# Editing a nanobody against an N-acetyltransferase domain-containing protein

The target is an N-acetyltransferase domain-containing protein from Bilateria.

Target sequence: MYQDCIVTECLQYPDFTCVVLYKKLIIGFGILVPDIGFEESYISFFLIRPEWRKAGIGTFMLYHLIQTSMGKDVTLHVSATNPALILYQKFGFKIEQFVQDFYDKYMTTGAKESRHALFLRLSR

Starting nanobody, numbered sequentially rather than by an antibody scheme: QVQLQESGGGLVQAGGSLRLSCAASGSISDWWILTWYRQAPGKQREWVATMPNGESTYYASSVEGRFTLSRDNAKNTVYLQMNSLKPEDTAVYYCNLVDEDDDYWGQGTQVTVSS

All structures and binding outcomes here are computed, not measured.

## CDR1, CDR2 and the end of CDR3

The binder's Trp31 rests against target Ile86, Gln89 and Lys90. What does Trp31→Lys do?

Prediction: The variant binds more weakly in the model. Lys31 only grazes target Ile86, and binder Asn53 loses its backbone hydrogen bond to target Gln89. Lysine probably cannot cover this helix as the broad ring does.

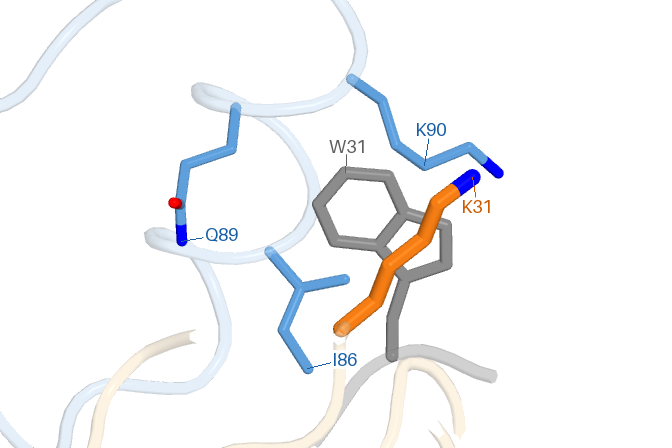
Trp31→Lys, with the old side chain gray, the new one orange, and target Ile86, Gln89 and Lys90 blue. Throughout, dashed lines are the polar contacts of just the one model drawn; the text follows the consensus of the predictions, so the two can differ.

In CDR2, Tyr58 lies against target Phe98 and Leu118. How does Tyr58→Trp fare?

Prediction: Modelled binding is about the same, so the starting design remains the parent sequence, the one being edited. The pose shifts and Trp58 meets target Ile95 and Glu96, apparently trading one patch for another.

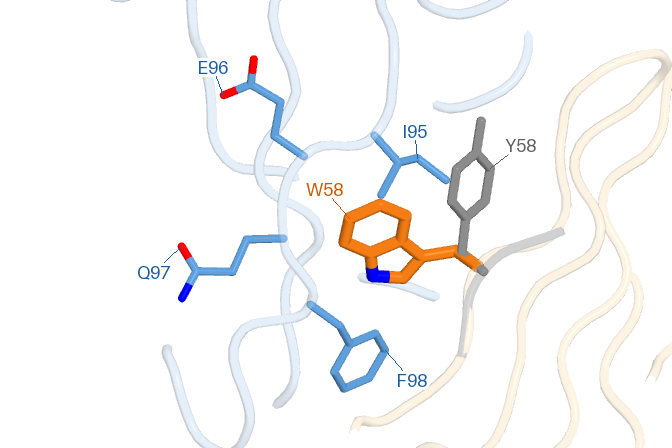
Tyr58→Trp near target Ile95, Glu96 and Phe98, with the old binder laid onto the new pose.

Binder Asp103 has no stable partner on the target. What follows from changing it along with that tyrosine, in Tyr58→Arg + Asp103→Asn?

Prediction: The modelled interface improves, and both edits enter the parent sequence. In a shifted pose, Arg58 touches target Ile95 and Asn103 touches target Thr81, each hydrogen-bonding to its partner's backbone. Both side chains are donors suited to backbone carbonyls, though either edit could account for the gain.

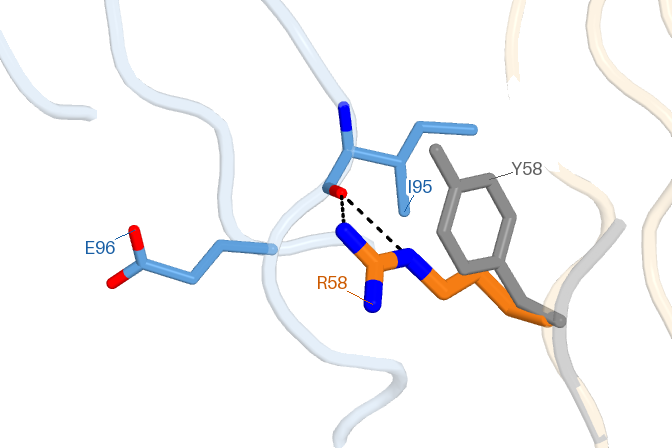
Tyr58→Arg near target Ile95 and Glu96, with the old binder laid onto the new pose.

## CDR3 beside target Thr81 and Pro83

Binder Asp102 now just brushes target Pro83, while Asn103 bonds to target Thr81. What about Asp102→Tyr + Asn103→Asp?

Prediction: The pair is expected to diminish binding. Tyr102 stays marginal, and Asp103 touches target Thr81 without the hydrogen bond. Aspartate's lack of a donor is a plausible cause, although the tyrosine may contribute.

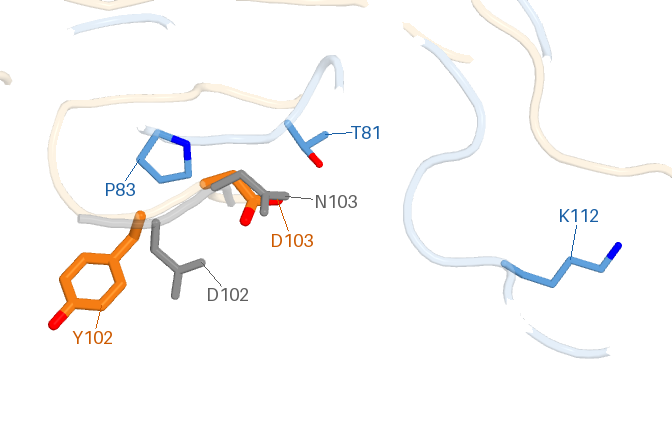
Asp102→Tyr + Asn103→Asp near target Thr81, Pro83 and Lys112.

What if that asparagine alone changes, in Asn103→Ile?

Prediction: The modelled interface deteriorates. Ile103 contacts target Thr81 and Pro83, but the hydrogen bond is gone, suggesting that extra nonpolar contact does not replace it.

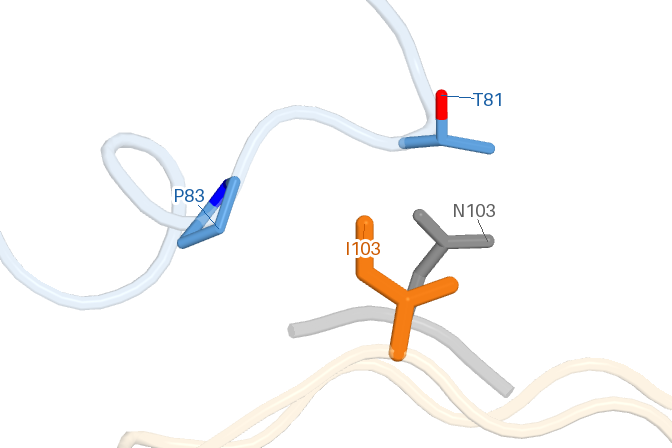
Asn103→Ile beside target Thr81 and Pro83.

## Around the target helix

The binder's Ile33 sits against target Leu85, Ile86 and Gln89, while its Asp102 skims target Pro83. What comes of Ile33→Phe + Asp102→Lys?

Prediction: The variant is expected to bind far more weakly. No reliable pose emerges, so contacts cannot explain the result. Crowding by the ring and the charge reversal are both possibilities.

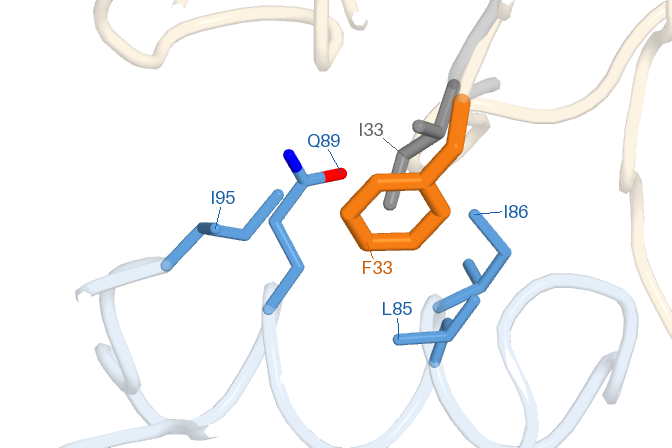
Ile33→Phe laid onto the earlier design's pose, near target Leu85, Ile86, Gln89 and Ile95.

Does Asp102→Asn, which removes the charge beside target Pro83, make a difference?

Prediction: Computed binding is essentially unchanged, and the edit is not kept. Asn102 remains peripheral, so the charge seems dispensable. Binder Arg58 loses its packing against target Ile95, evidently at little cost.

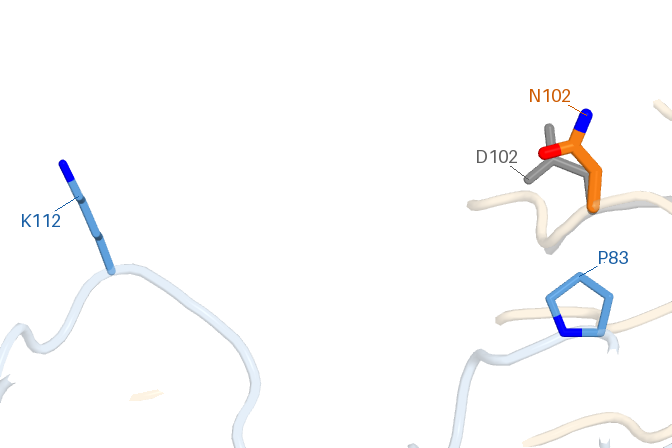
Asp102→Asn near target Pro83 and Lys112.

Ile33→Val + Asp102→Glu shortens the side chain on the target helix and lengthens the one by target Pro83. What is the effect?

Prediction: The modelled interface holds about level, and the parent sequence stays. Val33 retains only target Leu85, so a smaller branched residue appears tolerable.

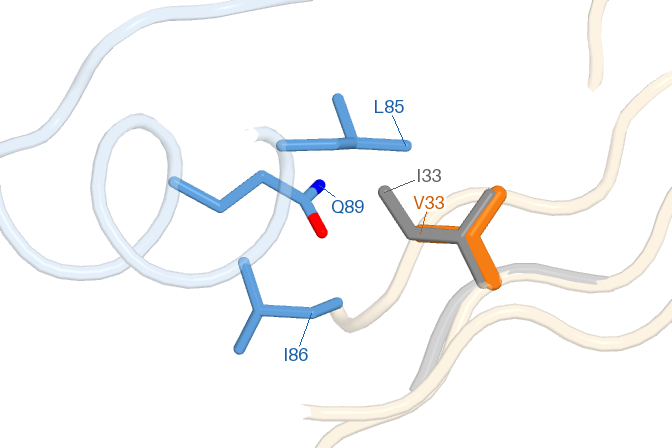
Ile33→Val beside target Leu85, Ile86 and Gln89.

Binder Trp31 still covers target Ile86, Gln89 and Lys90. How does Trp31→Ile compare?

Prediction: This edit diminishes modelled binding. Ile31 reaches target Ile86 and Lys90 but not Gln89. Together with the lysine variant, this suggests that the ring's breadth matters beyond simple hydrophobicity.

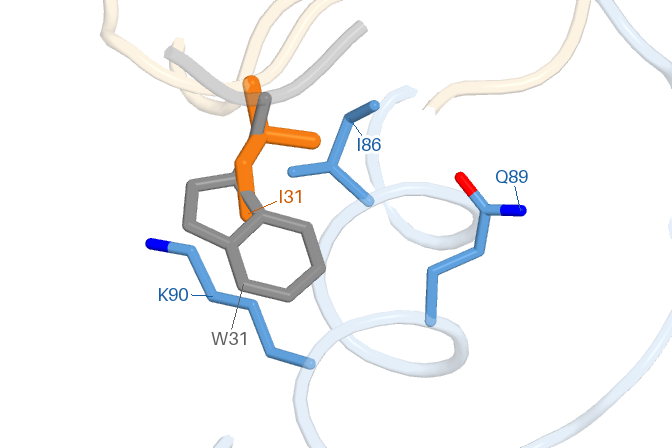
Trp31→Ile beside target Ile86, Gln89 and Lys90.

The binder's Trp32 lightly touches target Ile86 and Gln89, as its Asp102 does target Pro83. What happens with Trp32→Thr + Asp102→Met?

Prediction: The modelled interface deteriorates sharply. Both new residues make only faint contact, which leaves the drop unexplained. Trp32 might support the shape of CDR1, but the pair does not isolate it.

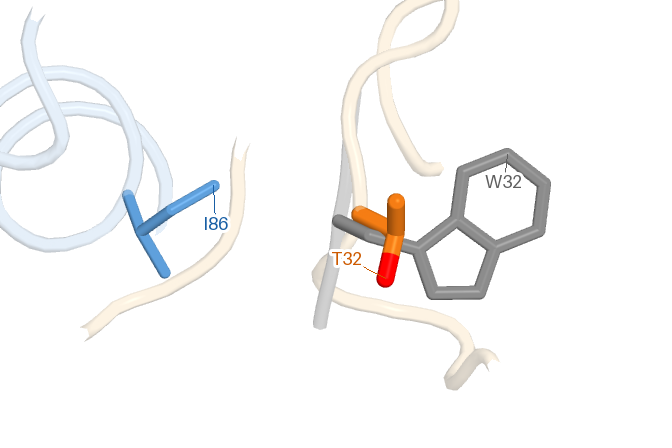
Trp32→Thr near target Ile86.

Ile33→Leu + Asn103→Glu alters the binder's contacts with both the target helix and target Thr81. Where does that lead?

Prediction: Computed binding is much weaker. Leu33 keeps only target Leu85, Glu103 meets target Thr81 without a hydrogen bond, and binder Asn53 loses its bond to target Gln89. Valine gives up the same helix contacts harmlessly, so suspicion falls on glutamate, though leucine's shape may also matter.

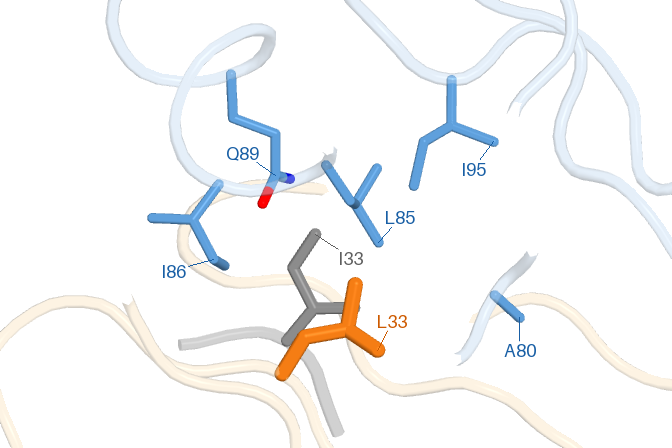
Ile33→Leu among target Ala80, Leu85, Ile86, Gln89 and Ile95.

Binder Val98 contacts target Thr81 and Leu85, and binder Glu100 lies on target Ile86 while forming a salt bridge with target Lys90. What does Val98→Thr + Glu100→Ser do?

Prediction: The pair is expected to diminish binding greatly. Thr98 hydrogen-bonds to the backbone of target Ala80 and touches Thr81 and Pro83, while Ser100 hardly reaches the target. The new bond probably cannot repay the lost salt bridge and nonpolar packing.

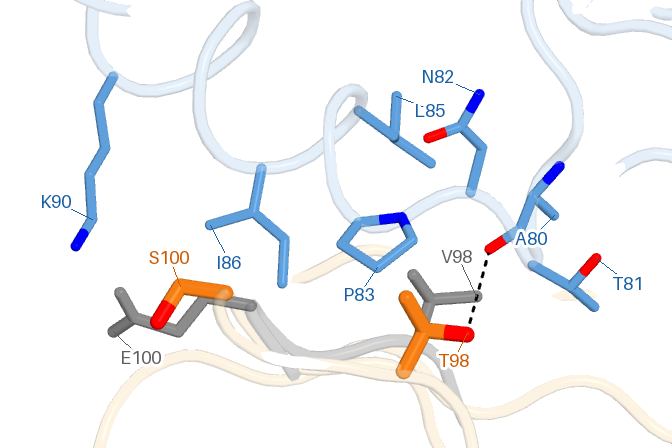
Val98→Thr + Glu100→Ser near target Ala80, Thr81, Pro83, Leu85, Ile86 and Lys90.

## CDR2 and the target strand

Binder Thr50 grazes target Ile95 and Phe98, and binder Arg58 bonds to the Ile95 backbone. How does Thr50→Met + Arg58→Ile turn out?

Prediction: Modelled binding is comparable, and neither edit is kept. Met50 settles against target Phe98 and Leu118, while Ile58 loses the hydrogen bond. Binder Asn53 and Asn103 gain bonds to target Gln89 and Lys112, respectively, so gains and losses may cancel.

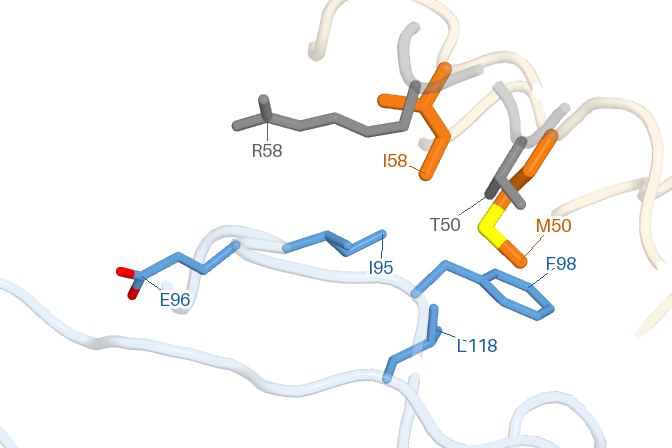
Thr50→Met + Arg58→Ile near target Ile95, Glu96, Phe98 and Leu118.

Thr50→His + Asn103→Gly changes the same threonine and the side chain bonded to target Thr81. What would you expect?

Prediction: The variant binds far more weakly in the model. His50 reaches target Leu118, but Gly103 loses target Thr81 and binder Trp31 loses target Gln89. The missing asparagine fits the earlier pattern, though histidine may share responsibility.

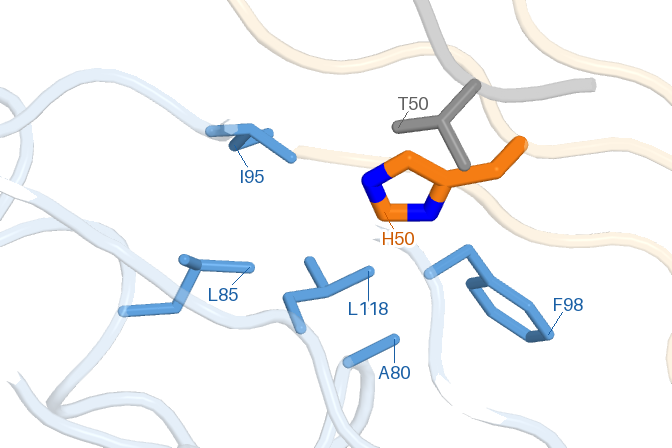
Thr50→His near target Leu85, Ile95, Phe98 and Leu118.

## CDR3 beside target Ile86

Binder Asp99 makes only glancing contact with target Pro83 and Ile86. What does Asp99→Asn change?

Prediction: The modelled interface deteriorates. Asn99 has the same faint contacts, while binder Trp31 comes off target Ile86 and CDR2 packing shifts toward target Phe98. These changes offer no clear cause.

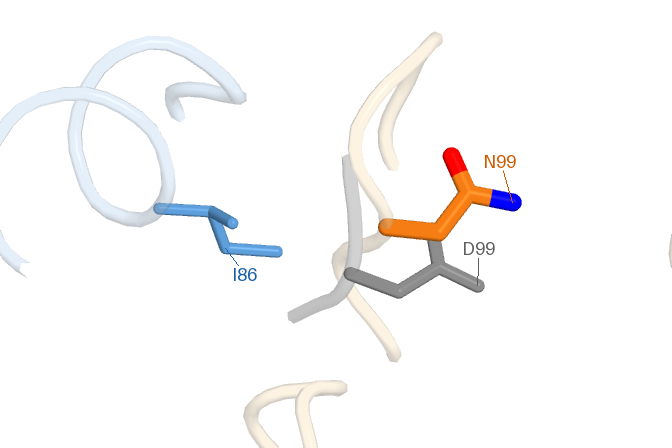
Asp99→Asn near target Ile86.

And what of Asp99→Gln, at the same lightly engaged position?

Prediction: The edit is expected to boost binding and joins the parent sequence. Gln99 merely brushes target Ile86, but binder Trp32 gains a backbone hydrogen bond to target Gln89 as binder Asn53 loses its own. Binder Val98 replaces Trp31 and Ile33 against target Ile86, and binder Trp47 reaches target Gln100. Asparagine also removes the charge, so the benefit may come from glutamine's extra length rearranging the loops.

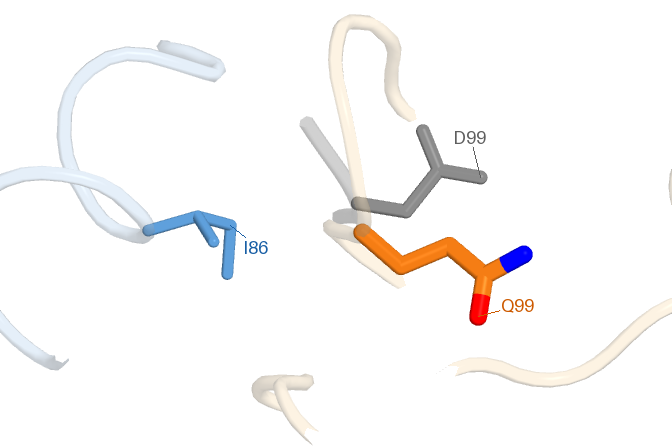
Asp99→Gln near target Ile86.

## The whole interface

The best design carries Tyr58→Arg + Asp99→Gln + Asn103 in place of Asp103. It is predicted to bind far more tightly than the starting nanobody, with a confidently modelled interface.

Final sequence: QVQLQESGGGLVQAGGSLRLSCAASGSISDWWILTWYRQAPGKQREWVATMPNGESTRYASSVEGRFTLSRDNAKNTVYLQMNSLKPEDTAVYYCNLVQEDDNYWGQGTQVTVSS

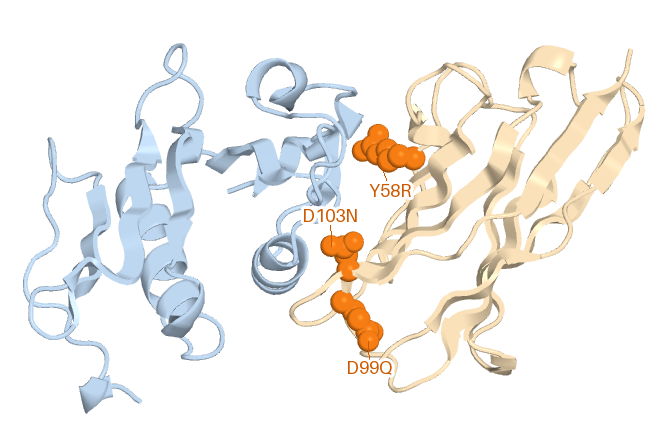
The final complex, with the target pale blue, the binder pale orange, and side chains that differ from the start as orange spheres.

On the target helix, the predictions favor a broad aromatic at binder position 31, against target Gln89 and Lys90. They also favor compact nonpolar residues near target Leu85: isoleucine or valine at binder position 33, and valine at 98.

On either side, they favor hydrogen-bond donors that reach the target backbone: binder Asn103 at target Thr81 and, less decisively, binder Arg58 at target Ile95. The framework's Tyr37 and Trp47 cover target Phe98, though neither is varied. Glutamine is preferred at binder position 99, apparently for indirect reasons, while 102 tolerates asparagine or glutamate.

The predictions argue against shrinking binder Trp31, removing the donor at 103, or placing asparagine at 99. Paired edits add less certain warnings against a bulky ring at 33, replacing Trp32, and changing Val98 and Glu100 to small polar residues.